The target is 7,8-dihydroneopterin aldolase, an enzyme of folate biosynthesis. The site is a mostly helical patch bordered by loops and a little strand, and the binder is a nanobody of 118 residues. All structures and effects described here come from computational prediction rather than measurement, so real binding may differ.

Target sequence: MDTMTLNGMKFYGYHGVFAEENKLGQQFWVDLVLRMDLEKAAQSDDLNESINYAELHALTKKIVEGPPCKLIEALAGRIASSLLQTYTGIHELTVRVTKPNPPFDIHFDGVVVELRRKRDEHGQIVPV

Starting nanobody: QVQLQESGGGLVQAGGSLRLSCTTSGFDFDDLSMSWFRQAPGEEREFVGRIFRKGNSTRYADSVKGRFTISRDNAKNTFYLQMNSLKTEDTAVYYCAALDIFTVGEYWGQGTQVTVSS

A model of the two together, with the target as the first chain:
């Protein structure tokens, strides 16, 4: 199935389980992979046959900069639910949230959570 | 303050029609997706149908496909459930449930009774 990918969206947010994270905030990176049928848009050159990626960015930004989550798993889930409930043309969505500089004495290059979601036959958001 | 209020329930003969309304207040109506559920006495709550946020894209339970239609009126901040060809098995309390897509907060109405007589 065709894909649309939004790579490396960077936002400042207050997600985390530690009070320091909730007070001081930090950067979060978001990547999206949308599995969707792009044939009509590819042939027609009509934006109405596709999804406006500026809208995808704006909606993601509103979620990441909105009410904080404790876990980046929950943040990724919120992004996935919001996009799948808004854009019915998305067949499957992968959401990747990175916390590149967590406030721990841990020697790695950040933490990444990746979720894959779809709609079931009733439109409920479920794991792939 | 946010509220959902169902209306339009009542008694109807089998084969008849009824239209339920779910009026919302305190939301940005464009941020909602909405589902209808129903619960018969002694049974678990059952999915009826869903309308997605921006369009009129819908999903229905198999038991109501072709008979029930969900729609929305953005000017009135109201969702509708049009129920046609009603059966006695459709007797239940019907609930609307809205999901705010930004917080994933789920909000429920109080329910409205639909009774289908033979």
């Amino acid at each position: 199935m065709d894909t649309m990918t939004l790579n490396g969206m960077k936002f400042y947010g207050y997600h985390g389980v530690f009070a320091e994270e909730n007070k001081l905030g930090q950067q979060f990176w978001v990547d999206l992979v949308l599995r969707m049928d792009l044939e009509k848009a590819a042939q027609s050159d009509d934006l109405n046959e596709s999804i406006n990626y500026a809208e995808l960015h704006a909606l993601t930004k509103k979620i990441v900069e909105g009410p904080p989550c404790k876990l980046i798993e929950a943040l990724a889930g919120r992004i996935a639910s919001s996009l799948l409930q808004t854009y019915t043309g998305i067949h499957e969505l992968t959401v990747r949230v990175t916390k590149p500089n967590p406030p721990f004495d841990i020697h790695f290059d950040g933490v990444v959570v990746e979720l894959r979601r779809k709609r079931d036959e009733h439109g409920q958001i479920v794991p792939v | 303050q946010v509220q959902l209020q169902e209306s339009g329930g009542g008694l109807v003969q089998a084969g008849g029609s009824l239209r339920l309304s779910c009026t919302t207040s305190g939301f940005d109506f464009d941020d909602l997706s909405m589902s209808w559920f129903r619960q018969a006495p002694g049974e678990e709550r059952e999915f009826v149908g869903r309308i997605f946020r921006k369009g009129n894209s819908t999903r229905y339970a198999d038991s109501v496909k072709g008979r029930f239609t969900i729609s929305r009126d953005n000017a009135k901040n109201t969702f509708y459930l049009q129920m046609n060809s009603l059966k006695t098995e459709d007797t239940a309390v019907y609930y609307c449930a809205a999901l705010d897509i930004f917080t994933v907060g789920e909000y429920w109405g109080q329910g409205t009774q639909v009774t289908v007589s033979s």

Residues are numbered sequentially along each chain, without an antibody numbering scheme. Each trial mutates the working design, meaning the best variant so far, and is compared with it.

How would you describe the impact of I101→N, in the binder's CDR3, on binding? Negative, the prediction says. I101 rests against target S82 and also makes a backbone hydrogen bond with it. The variant cannot be placed confidently on the target. Asparagine could still offer the backbone bond, so the nonpolar side chain is probably what is missed.

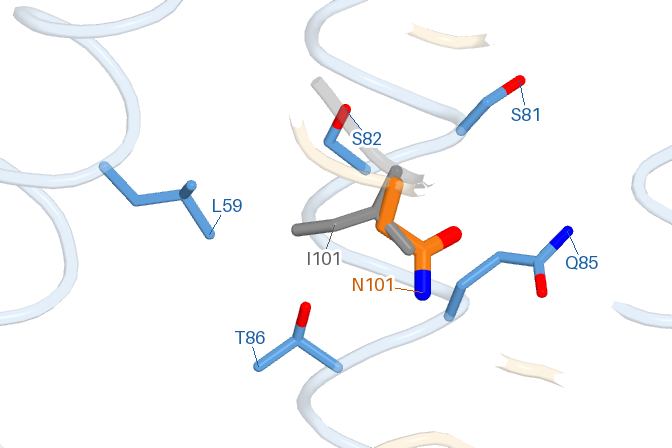
I101→N overlaid on the earlier pose near target L59, S82 and Q85, with the old side chain gray, the new one orange and target residues blue. Only one of the repeated predictions is pictured each time, with dashes for its possible hydrogen bonds; the text goes by what most predictions agree on, which may be fewer bonds.

Is F52→T, in CDR2, beneficial, detrimental or neutral? It is predicted to be detrimental. F52 lies against target Q85, T88, R119 and G123, while the threonine variant finds no reliable pose. A small side chain presumably cannot span the surface that the ring covers.

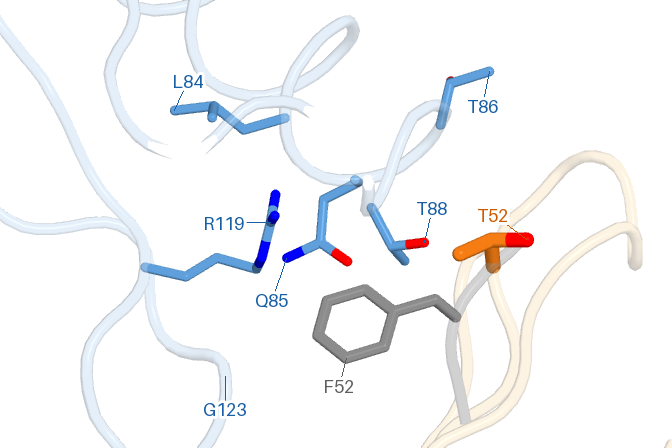
F52→T among target Q85, T88, R119 and G123.

For binding, is R59→S in CDR2 an improvement or a regression? A predicted regression. R59 sits near the like charge of target R119, but it also leans on target H122. With serine the binding mode becomes uncertain, suggesting that the long side chain's contact outweighs any repulsion.

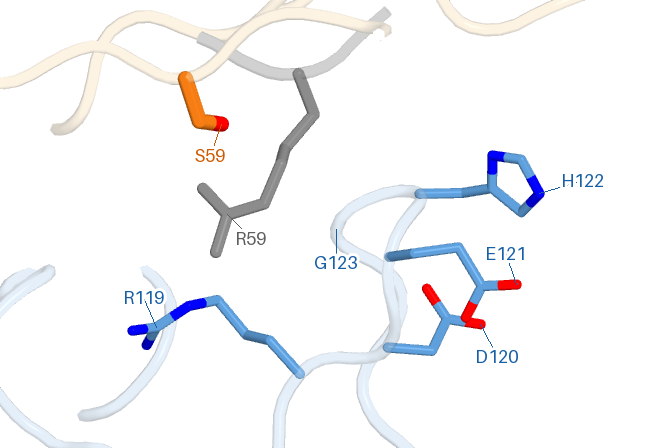
R59→S beside target R119, D120 and H122.

Is pairing I101→N with F102→L harmful or helpful to the complex? Harmful, as modelled. Next to I101 in CDR3, F102 nestles against target L59, K62 and I63, a largely greasy surface suited to a ring. No dependable pose emerges for the pair. Since I101→N already hurts alone, the leucine's own effect is unknown.

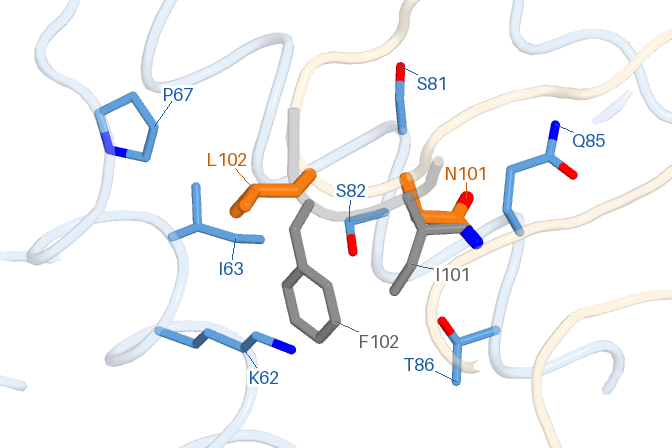
I101→N and F102→L near target K62, I63, P67 and S82.

What happens to affinity when S33→L and S57→T are introduced? Predicted affinity falls. S33 in CDR1 hydrogen-bonds to target Q85, and S57 in CDR2 touches target T88. Leucine adds bulk and cannot make that side-chain bond, but with an uncertain pose and two mutations, neither can be singled out.

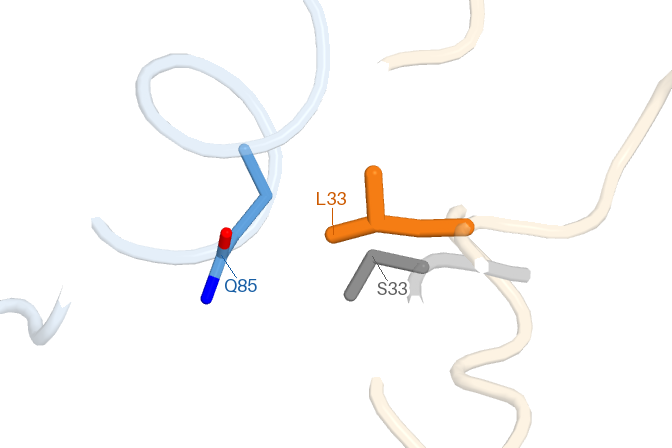
S33→L next to target Q85.

Is it true that R50→Y, in CDR2, would impair recognition of the target? True, according to the prediction. R50 contacts target G123 and hydrogen-bonds to its backbone and to target Q124. The variant has no clear placement, perhaps because a rigid ring fits poorly where a flexible side chain lay. The starting nanobody remains the working design.

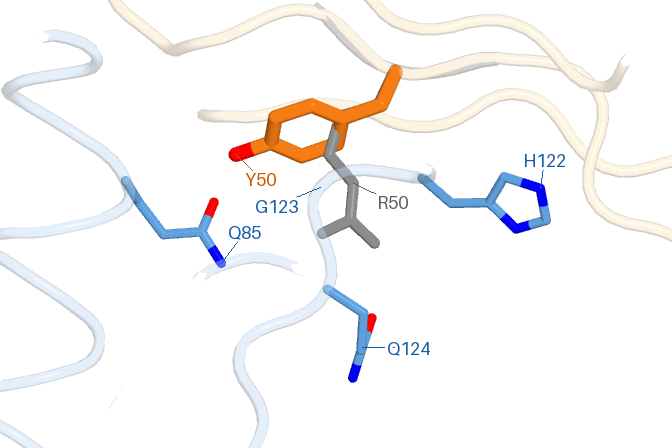
R50→Y overlaid on the earlier pose, with target Q85, G123 and Q124.

What impact does T103→S, in CDR3, have on binding? A positive one is predicted, and the mutation is carried forward. Threonine only grazes target R78, and serine only grazes target R78 and S81.

The larger shifts are elsewhere. Binder I101 gains contact with target K62 and binder F102 with target P67, although binder R53 approaches the like charge of K62 and binder R50, F52 and S57 give up some contacts. Removing a methyl group may let CDR3 settle more closely.

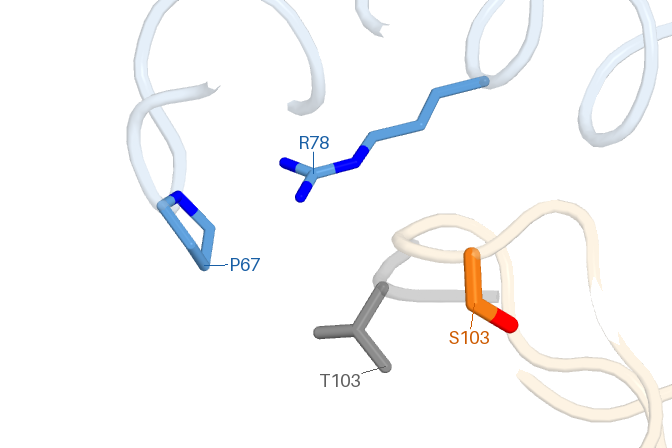
T103→S near target P67 and R78.

Which label fits R53→K with K54→D: beneficial, detrimental or neutral? Detrimental, by a wide predicted margin. In CDR2, R53 hydrogen-bonds to target T86 and, backbone to backbone, to target Q85. K54 forms a salt bridge with target E55. The variant's pose is unresolved. Placing aspartate near a glutamate is a plausible cause, though both mutations may contribute.

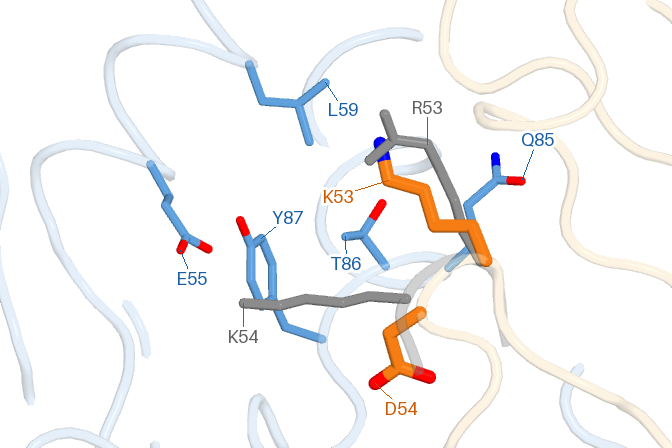
R53→K and K54→D overlaid on the earlier pose, near target E55, Q85 and T86.

Is K54→T an improvement or a regression over the working design? The model expects a regression. Besides pairing with target E55, the lysine lies along target T86 and Y87. Threonine is short and uncharged, so it probably does neither job well, and no convincing pose is found.

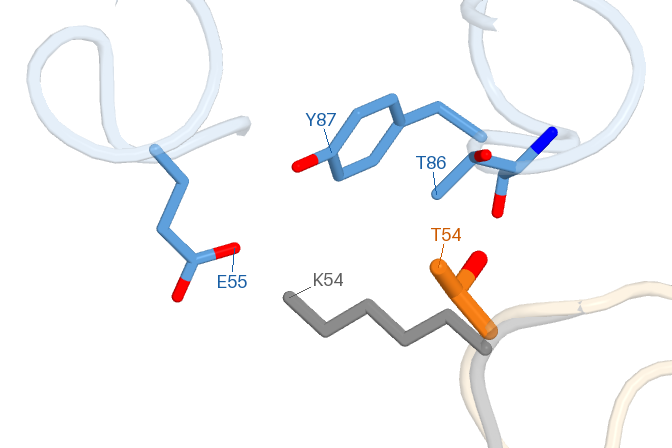
K54→T overlaid on the earlier pose, beside target E55, T86 and Y87.

Does K54→R harm or help the complex? It is predicted to help, and it joins the working design. Arginine preserves the salt bridge to target E55 and the packing against T86 and Y87, and adds a hydrogen bond to Y87. Positive charge with extra hydrogen-bond donors seems to suit this spot. Elsewhere, binder F52 and R59 gain contacts while V104 and E106 lose some.

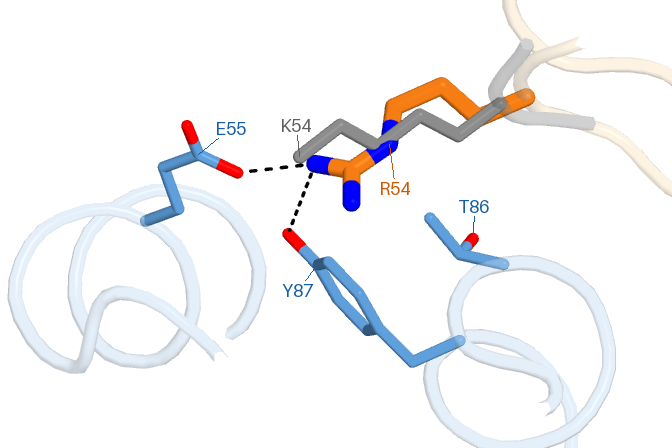
K54→R with target E55, T86 and Y87.

What happens to affinity when L99→D enters CDR3? Computed affinity falls sharply. Leucine sits against target Q85, whereas aspartate merely brushes target S81 and Q85. The likely cost is lost packing, plus a charge partly removed from water with no opposite charge to meet it.

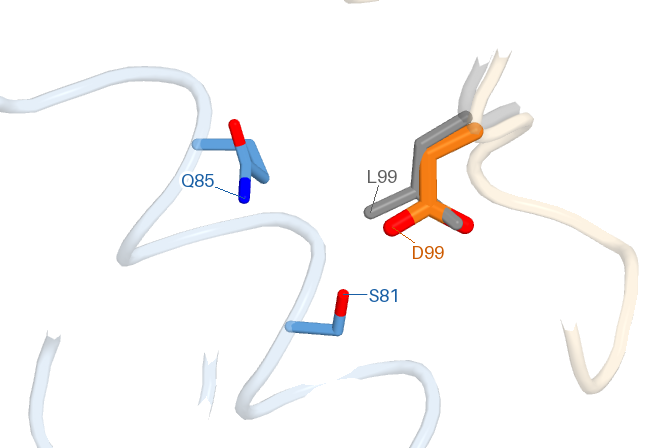
L99→D near target S81 and Q85.

Would R50→Q together with E106→D impair recognition? No, recognition is predicted to improve, and both mutations are kept. In the working design, R50 hydrogen-bonds to the backbone of target H122 and lies against G123 and Q124. Glutamine bonds to target Q85 instead, while binder S33 loses its own bond to Q85. In CDR3, E106 scarcely reaches target Q124, and D106 has no lasting contact.

Binder F52 also trades target G123 for T86 and Y87, and the binder's framework F47 picks up G123. The gain may come from this repacking, but neither mutation is tested alone.

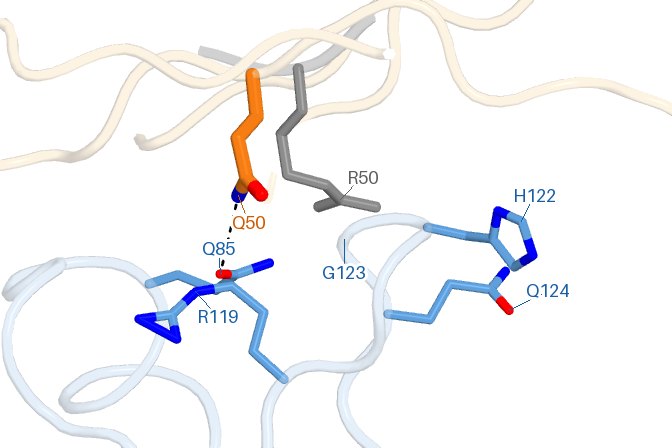
R50→Q among target Q85, H122, G123 and Q124.

How would you describe the effect of F52→K plus S57→E on binding? Strongly negative, in the prediction. F52 now covers target Q85 through T88 as well as R119, and binder S57 touches T88. With both positions charged, the model cannot settle on a pose. Losing the ring is a reasonable suspect, given F52→T, but the glutamate may add to the damage.

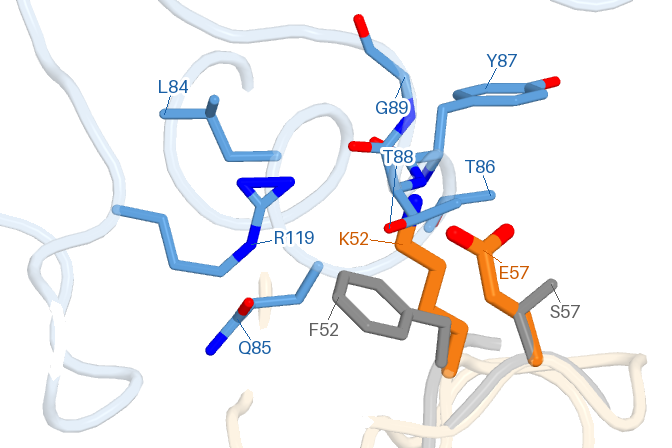
F52→K and S57→E overlaid on the earlier pose, near target Q85, T88 and R119.

Would you call R53→L beneficial, detrimental or neutral? Highly detrimental, as computed. Yet leucine keeps both the backbone hydrogen bond with target Q85 and the packing against target T86. Binder S33 loses its touch on Q85, but the contacts do not explain so large a drop.

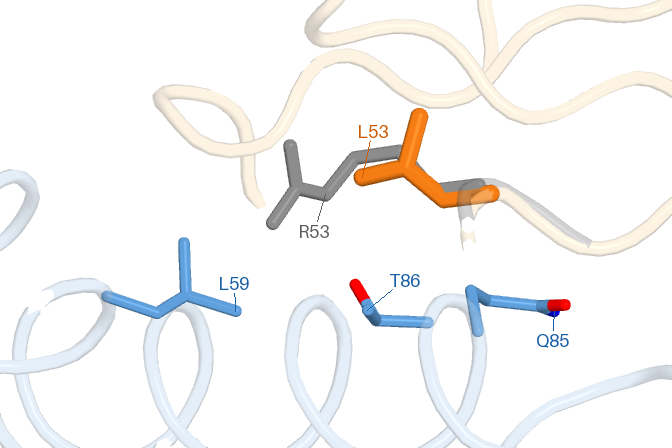
R53→L beside target L59, Q85 and T86.

Is R54→E with S103→K an improvement or a regression in binding? A modelled regression. E54 retains the arginine's backbone bond to target T86 and its packing against T86 and Y87, but the salt bridge with target E55 disappears. K103, like serine, only skims target R78. The charge reversal at 54 is a likely cause, consistent with the other variants there, although this trial does not isolate it.

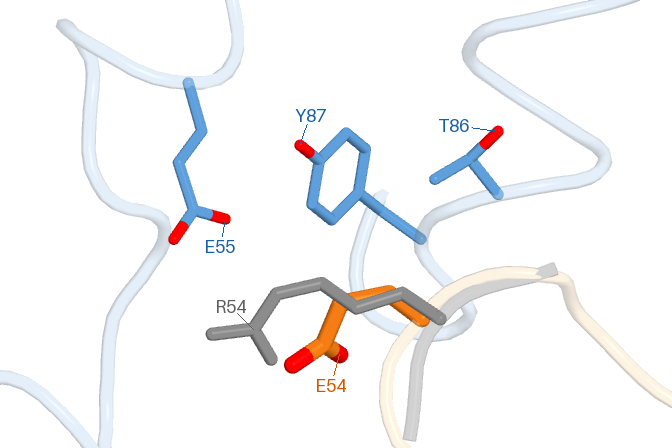
R54→E near target E55, T86 and Y87.

The best design overall carries R50→Q, K54→R, T103→S and E106→D. It is predicted to bind far better than the start, with moderate confidence in the modelled interface.

Final nanobody: QVQLQESGGGLVQAGGSLRLSCTTSGFDFDDLSMSWFRQAPGEEREFVGQIFRRGNSTRYADSVKGRFTISRDNAKNTFYLQMNSLKTEDTAVYYCAALDIFSVGDYWGQGTQVTVSS

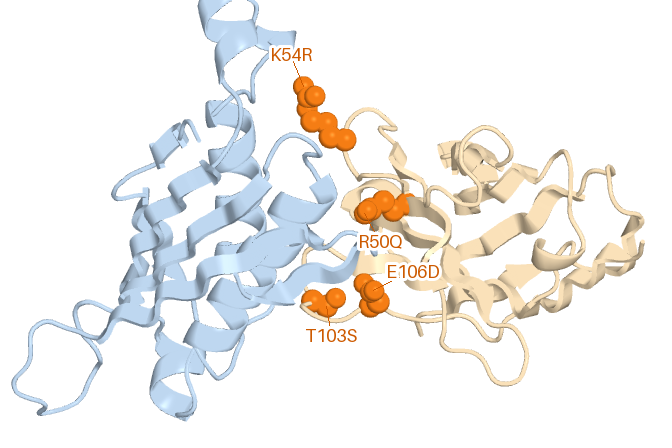
The whole final complex, with the target pale blue, the binder pale orange and side chains that differ from the start as orange spheres.

The predictions favor a binder that surrounds target Q85 through T88. In CDR2, that means an aromatic ring at 52, arginine retained at 53, and a long positive side chain at 54 to reach target E55, with arginine preferred over lysine. Binder Q50, favored in company with D106, hydrogen-bonds to target Q85, while small S33 and nonpolar L99 pack against it. Binder R59 is worth keeping despite the nearby positive charge, and in the final model it bonds to the backbone of target D120 and E121.

In CDR3, the predictions favor hydrophobic I101 and F102 against the target surface around L59, K62 and I63, with a small serine at 103. They disfavor polar or charged replacements at 52, 99 and 101, short or acidic residues at 54, tyrosine at 50 and leucine at 53.